Tuning a Helical Minibinder to a Bacterial Hemerythrin Domain

The starting design was a 66-residue minibinder of three helices, which laid its second and third helices against a mostly helical face of a bacterial hemerythrin domain-containing protein. All structures and binding outcomes described here came from computational prediction, and none was measured in an experiment.

Target sequence: MNAIELLTSDHEKVAKIFEKLGSTTERSAKTREELFTKLKQELDTHTHLEETIFYPALKENKLTHDMVLEAYEEHHVAKFLLNELEDMEKNREEWKAKLTVLQEAIEHHVEEEEGDLFVKTRKVLDKATLDSLGEQMQDEKLRYTAALPKQPVLS

Starting binder sequence: QKLTAEERLAEEIAEFRKKLESLKDKISPDIYAAFMSLLTELDKMGSSSPAIRFVFEKIKELVDKQ

Computed backbone of the complex, before any changes:
Amino acid sequence: MNAIELLTSDHEKVAKIFEKLGSTTERSAKTREELFTKLKQELDTHTHLEETIFYPALKENKLTHDMVLEAYEEHHVAKFLLNELEDMEKNREEWKAKLTVLQEAIEHHVEEEEGDLFVKTRKVLDKATLDSLGEQMQDEKLRYTAALPKQPVLS
Amino acid sequence: QKLTAEERLAEEIAEFRKKLESLKDKISPDIYAAFMSLLTELDKMGSSSPAIRFVFEKIKELVDKQ
Repeated sequence: MNAIELLTSDHEKVAKIFEKLGSTTERSAKTREELFTKLKQELDTHTHLEETIFYPALKENKLTHDMVLEAYEEHHVAKFLLNELEDMEKNREEWKAKLTVLQEAIEHHVEEEEGDLFVKTRKVLDKATLDSLGEQMQDEKLRYTAALPKQPVLS
Repeated sequence: QKLTAEERLAEEIAEFRKKLESLKDKISPDIYAAFMSLLTELDKMGSSSPAIRFVFEKIKELVDKQ
């Protein structure tokens, strides 16, 4: 799996978690907590791979440089929103309102990556490099997730 | 005016905060608290990046739907 395929797969997992969160109500606080914990883990892992492996490979290239800098800023905003949501009671309208803002920010970020950054990445990185980055990110994903605090097994 | 992008965004946030305050009695206390908190945090970031502008515009849209 090359780097772009791996990252696109991560985006799909995140979208499915947001979809499940959207079908919850205030009476579903335990489900919201479990889904949000999974969401945060997926996003923390995904942003770690991008910031430490994928973006550095693109940061110095003229075609992708500005988009990479903006992507770091989008990550900063997303991490801020994730931290805000983590410490809140999940059975409140306030939590749902902030979750909606996070979801919109993440969807915008994904659209910019898949619609533009990844297109430009294929122009500046050859297939061998994309395959190598994919292998590095998959190995790092396994290391990073193994180092996290254990979560209940979710299907 | 010759404001920086950061100063212009801060001015827009301050103006929208006044609008939101005028709606305090017309919207849910939880919703009011959520959006006031987010506006405060955007202001603290002190940046005008497209990422921050996007979130601010989304907050305005969500308030207008209240």

At one end of the interface, the binder's Ser28 and Asp30 met the target's Glu93 and Arg92. In the middle, binder Leu38 lay against target Phe80, Lys98 and Val101. The binder's third helix began beside the target's acidic Glu70, Glu73 and Glu74, then ran past His108, Glu104 and Thr100. Each mutant was made from the working design, meaning the best sequence so far, and was compared with it.

The first mutant changed Glu41 to Phe in the binder's second helix, a substitution predicted to be neutral for binding. The glutamate had rested on target Phe80 with its charge close to that of Glu84. Phenylalanine removed this like-charge pairing and touched both Val77 and Phe80, while binder Met45 moved from target Phe80 to His76. The chemistry looked suitable but brought no clear gain, and the working design was unchanged.

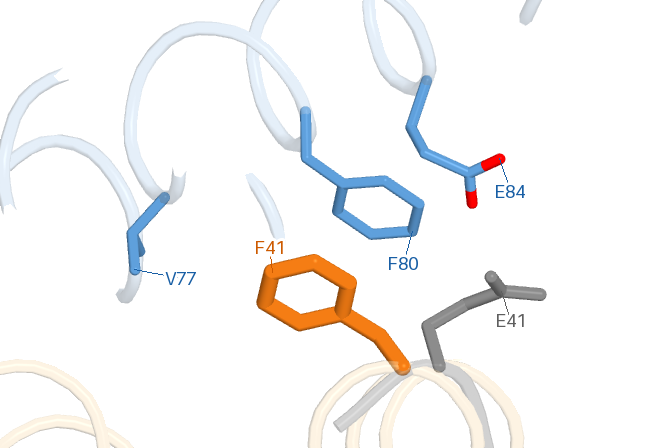
Glu41 to Phe beside target Val77, Phe80 and Glu84, with the old side chain in gray, the new one in orange and target residues in blue. Throughout, dashed lines are the polar contacts of just the one model drawn; the text counts only contacts that most of the models share.

Next, on the same helix, Leu38 was changed to Phe. By the model's reckoning, this mutant was a far weaker binder than the working design. The ring kept leucine's contacts with target Lys98 and Val101 but exchanged Phe80 for Leu81, and binder Glu61 came near the like charge of target Glu104. A rigid aromatic ring may have been too bulky for this space between target helices. Leucine stayed.

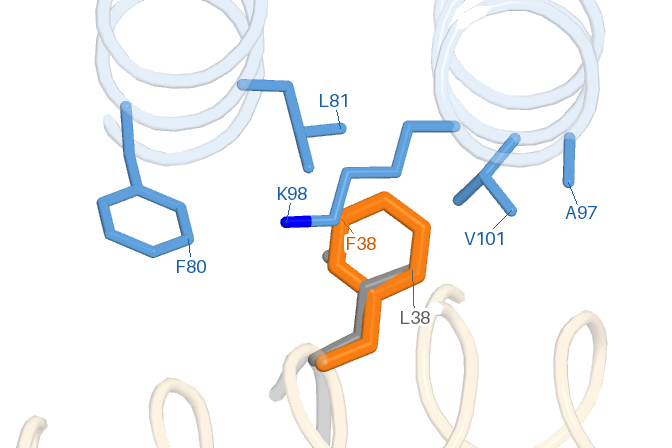
Leu38 to Phe among target Phe80, Leu81, Ala97, Lys98 and Val101.

Once Phe54 in the third helix was changed to His, the binder was predicted to hold the target more loosely. Phenylalanine had spread across target Glu104, Ala105 and His108, whereas histidine reached only His108. The smaller, more polar ring probably covered this surface less well, and it was not kept.

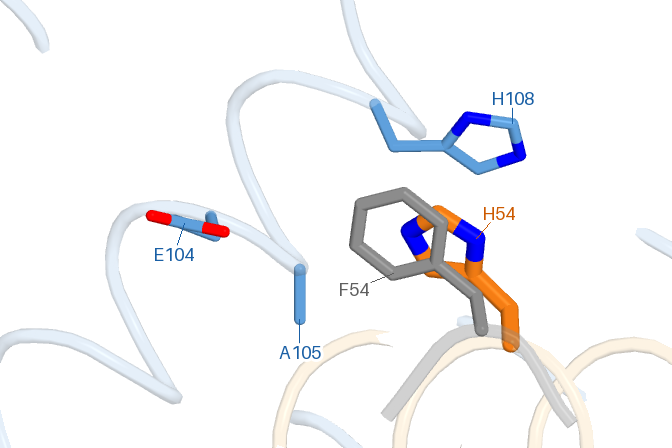
Phe54 to His near target Glu104, Ala105 and His108.

The following mutant combined Ala34 to Arg, in the second helix, with Ser49 to His, in the loop after it. Predicted binding suffered greatly, and the model could not place the binder with confidence. Ala34 had sat against target Glu94 and Lys98, and Ser49 against Glu73. Both replacements added bulk, and arginine would have brought a positive charge near Lys98, but either substitution could have been responsible. Both were dropped.

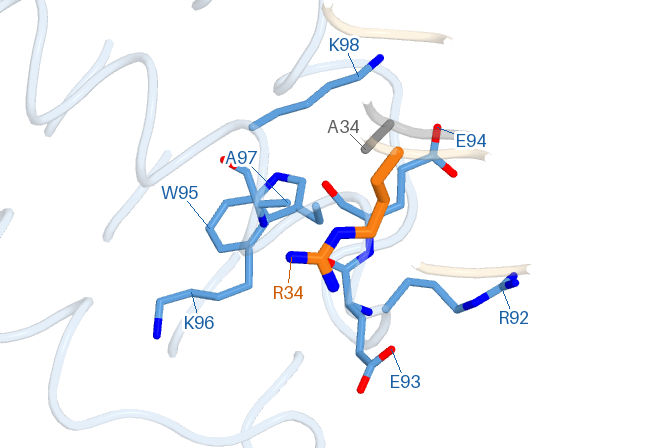
Ala34 to Arg, laid onto the earlier design's pose beside target residues Arg92 through Lys98.

With Ile59 changed to Thr in the third helix, the mutant was predicted to be a much worse binder than the working design. Both side chains only grazed target Val101, so the contacts did not explain the loss. One possibility is that the smaller, polar threonine weakened the binder's own hydrophobic packing. Isoleucine was retained.

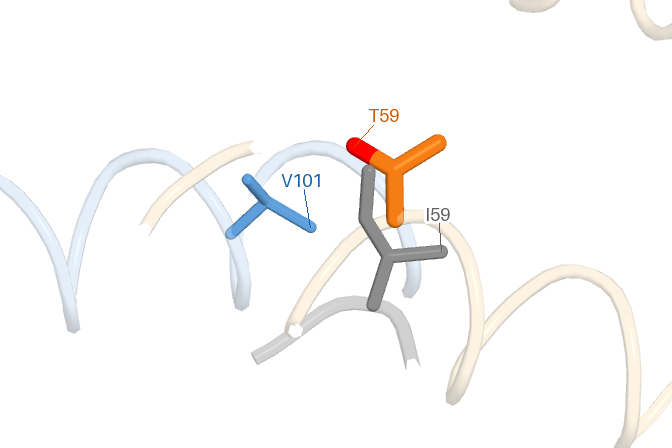
Ile59 to Thr near target Val101.

For the Leu38 to Ile mutant, the computed affinity improved. Isoleucine kept the contacts with target Lys98 and Val101 and took up Leu81 in place of Phe80. Elsewhere, binder Asp30 gained hydrogen bonds to the backbone of target Glu93 and Glu94, and binder Met45 met His76. Phenylalanine at position 38 had touched the same partners as isoleucine, so shape was the likelier explanation: a compact side chain, branched close to the backbone, may have let the helix sit more snugly. This mutant became the working design.

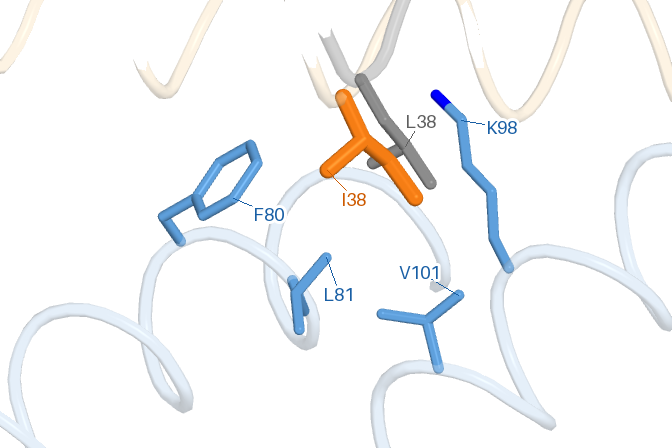
Leu38 to Ile among target Phe80, Leu81, Lys98 and Val101.

Changing Ile31 to Glu, near the start of the second helix, was predicted to be highly detrimental. Isoleucine had leaned on target Glu93, but glutamate left it and merely brushed Ala97. The hydrogen bonds from binder Ser28 to Glu93 and from Asp30 to the Glu93 backbone also disappeared. Another negative charge beside an acidic patch had probably pushed this end of the interface out of position, and the substitution was discarded.

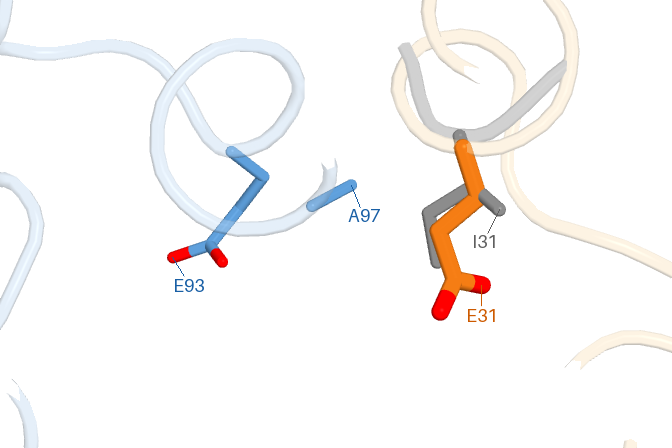
Ile31 to Glu near target Glu93 and Ala97.

Glu41 to Phe was then tried again, now alongside Ile38. The model rated this mutant a stronger binder than the working design. As before, the like-charge pairing with target Glu84 vanished and binder Met45 left Phe80, but this time the ring reached His76 as well as Val77 and Phe80. Ile38 may have positioned the helix so that the ring could cover more of this largely nonpolar patch, an example of how a substitution's value can depend on its neighbors. Phe41 joined the working design.

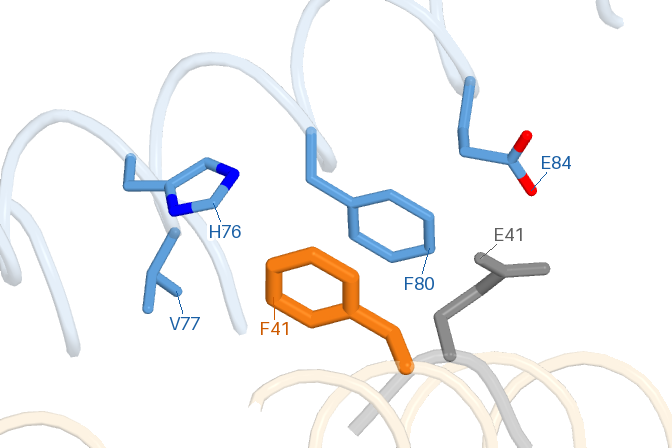
Glu41 to Phe beside target His76, Val77, Phe80 and Glu84.

When Asp30 to Ala was paired with Ser49 to Arg, the binder was expected to bind more loosely. Alanine still touched target Glu93 and Glu94 but lacked aspartate's hydrogen bonds to their backbone and its salt bridge to Arg92. Arginine traded serine's hydrogen bond to target Glu73 for a salt bridge to Glu70 and packing against Leu69 and Glu73. The lost polar contacts of Asp30 were a plausible cause, although the two effects could not be separated. Neither substitution was carried forward.

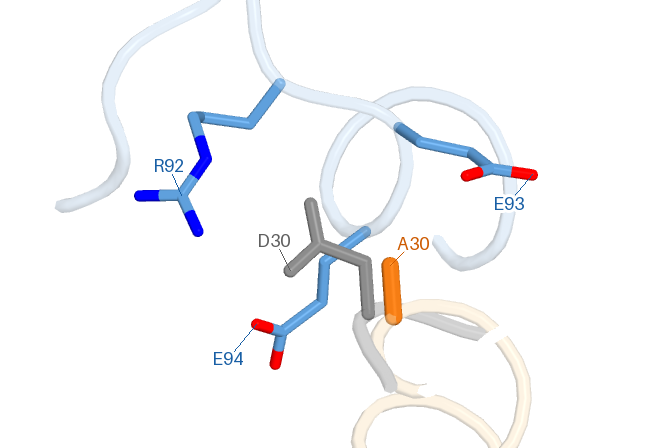
Asp30 to Ala beside target Arg92, Glu93 and Glu94.

With Phe16 changed to Tyr in the first helix, predicted binding was essentially unaffected. Neither residue made lasting contact with the target, so the added hydroxyl had no partner there. Binder Phe35 picked up a contact with target Val101, and Asp30 drew near the like charge of Glu93, to no clear net effect. The working design kept Phe16.

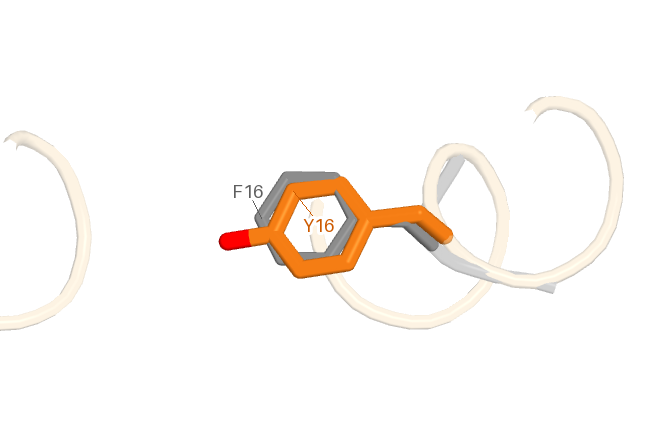
Phe16 to Tyr, with no target residue close enough to be drawn.

Ser37 to Asp and Ile38 to Tyr, neighbors on the second helix, together gave a far worse predicted binder than the working design. No reliable bound arrangement emerged. Ser37 had lain lightly against target Phe80, Glu84 and Lys98, and Ile38 had nestled against Leu81 and Val101. Aspartate might have been repelled by Glu84, and tyrosine might have been too large, as phenylalanine had seemed to be. The pair was set aside without showing which mattered more.

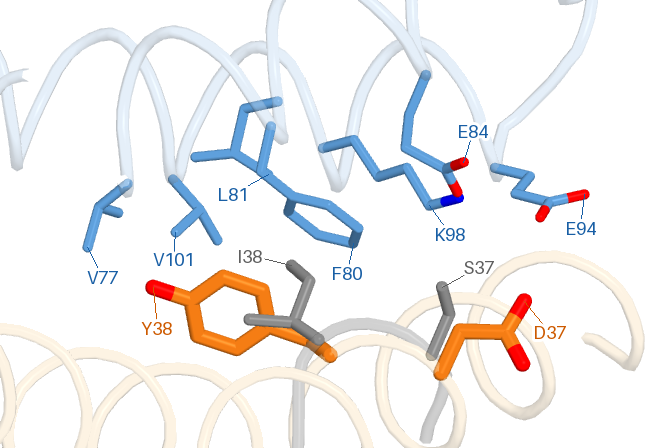
Ile38 to Tyr and Ser37 to Asp, laid onto the earlier design's pose near target Val77, Phe80, Leu81, Glu84, Lys98 and Val101.

For the mutant carrying Leu9 to Met and Ala51 to Gly, the predicted affinity rose. Position 9, in the first helix, had no persistent target contact with either side chain. At the start of the third helix, glycine kept the backbone hydrogen bond to target Glu70 but gave up alanine's contacts with Glu73 and Glu74. Binder Val55 now reached target Val77, while Phe54 lost Ala105. Removing a methyl group may have let the helix settle differently, but a contribution from Met9 could not be excluded. Both substitutions entered the working design.

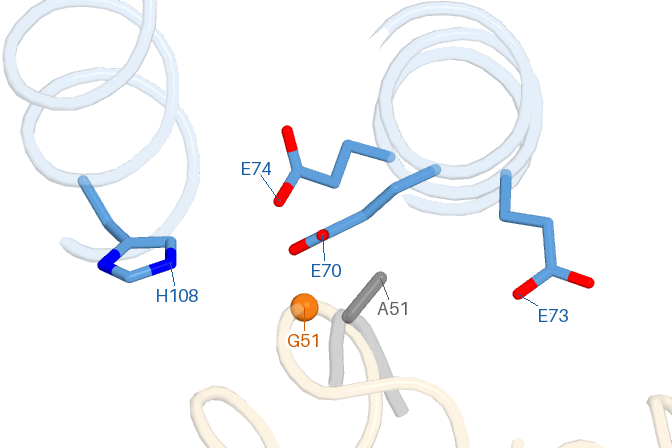
Ala51 to Gly near target Glu70, Glu73, Glu74 and His108.

Asp30 to Tyr was, by prediction, very harmful to binding. Tyrosine only rested on target Glu94, without the salt bridge to Arg92 or the hydrogen bonds to the backbone of Glu93 and Glu94. In line with the earlier mutant containing Ala30, this suggested that the short carboxylate acted as an anchor, worth keeping even among the target's acidic side chains. Asp30 remained.

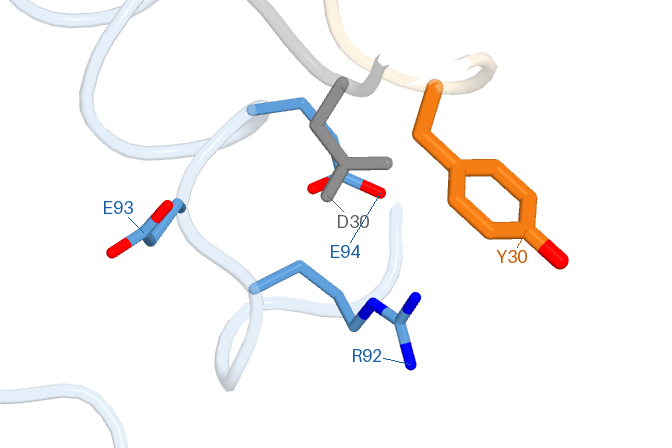
Asp30 to Tyr beside target Arg92, Glu93 and Glu94.

The Ile38 to Glu mutant was judged by the model a much weaker binder than the working design, and its placement on the target was uncertain. Isoleucine had fitted against target Leu81, Lys98 and Val101. Although Lys98 offered an opposite charge, burying a carboxylate beside leucine and valine probably cost more than a salt bridge could repay. The substitution was rejected.

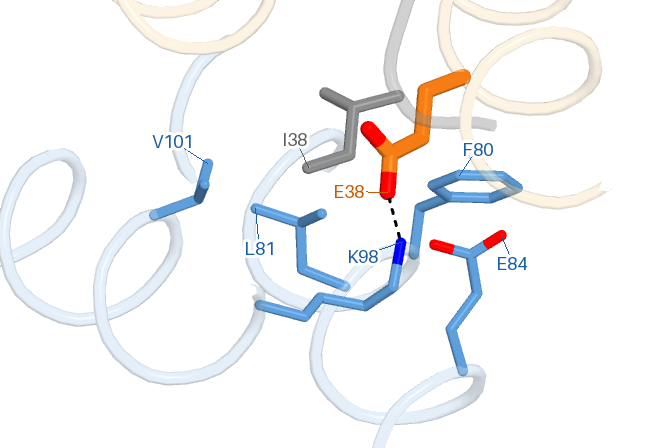
Ile38 to Glu among target Phe80, Leu81, Glu84, Lys98 and Val101.

After Ala33 in the second helix was changed to Lys, the binder was predicted to bind about as before. Alanine had scarcely reached target Glu94, and the longer lysine lay against it without forming a salt bridge. The position was probably exposed enough that the extra contact mattered little, and alanine was left in place.

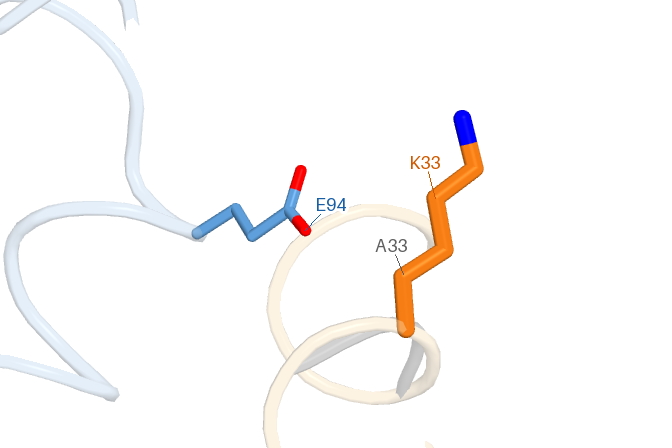
Ala33 to Lys beside target Glu94.

With Ile38 changed to Trp, predicted binding suffered severely. No dependable pose replaced isoleucine's fit against target Leu81, Lys98 and Val101. Tryptophan is hydrophobic, but it is also the largest side chain, and the result agreed with the other aromatic mutants in suggesting limited room here. Ile38 stayed.

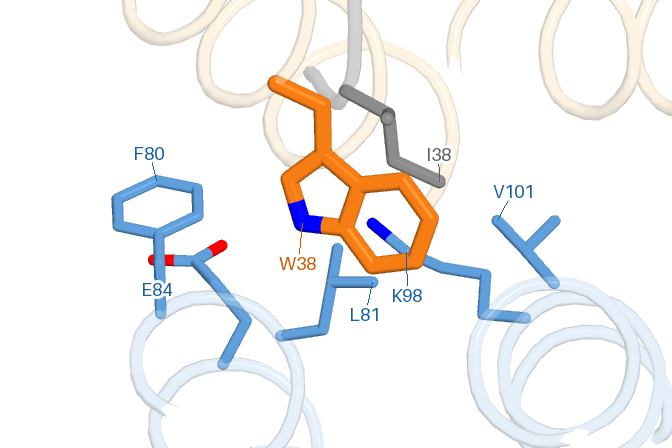
Ile38 to Trp among target Phe80, Leu81, Glu84, Lys98 and Val101.

The Lys58 to Trp mutant, altered in the third helix, was a far poorer predicted binder than the working design. Here too the model found no convincing bound position. Lysine had both lain along target Glu104 and formed a salt bridge with it. Tryptophan could not supply that charge, and its bulk may have added to the damage. It was not adopted.

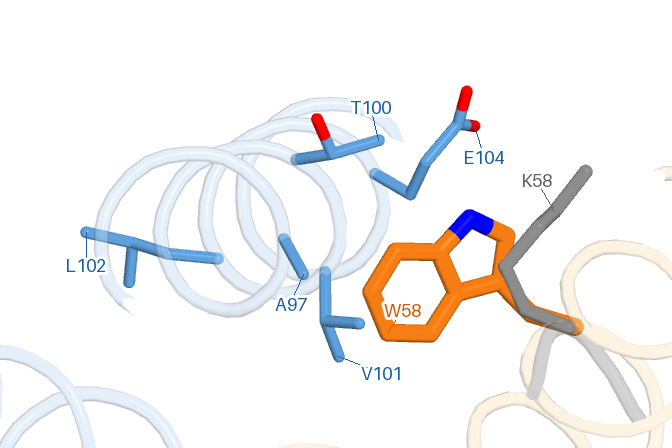
Lys58 to Trp, laid onto the earlier design's pose near target Ala97, Thr100, Val101, Leu102 and Glu104.

The best design overall therefore carried Leu9 to Met, Leu38 to Ile, Glu41 to Phe and Ala51 to Gly. It was predicted to bind far better than the starting design, with a confidently modelled interface.

Final binder sequence: QKLTAEERMAEEIAEFRKKLESLKDKISPDIYAAFMSILTFLDKMGSSSPGIRFVFEKIKELVDKQ

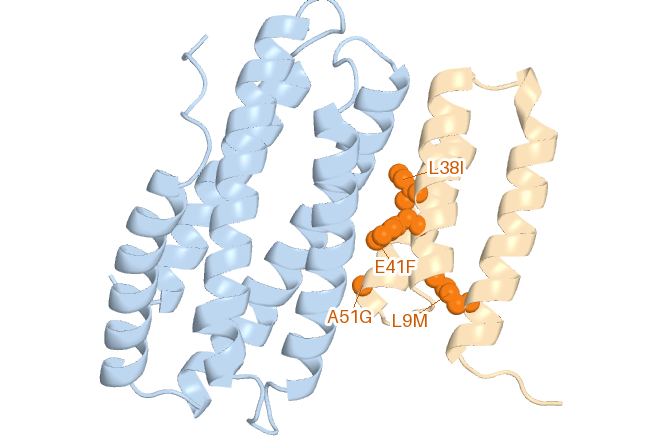
The final complex, with the target in pale blue, the binder in pale orange and the side chains that differ from the start as orange spheres.

For this target, the predictions favored a closely fitted hydrophobic center. Binder position 38 did best with a compact aliphatic residue, isoleucine, against target Leu81, Lys98 and Val101. With that in place, position 41 preferred phenylalanine over target His76, Val77 and Phe80. Binder Phe54, against target Glu104 and His108, and Ile59, near Val101, both fared better than their more polar replacements.

Around this center, the predictions favored matched charges, with binder Asp30 for target Arg92 and the nearby backbone, and binder Lys58 for target Glu104. Small residues lined the target's Glu70 and Glu73 in the final model, where binder Ser47, Ser49 and the backbone of Gly51 made hydrogen bonds, although glycine's benefit was seen only together with Met9. The changes to avoid were an aromatic or acidic residue at 38, an acid at 31, bulky rings in place of the charges at 30 and 58, and enlarging 34 and 49 together.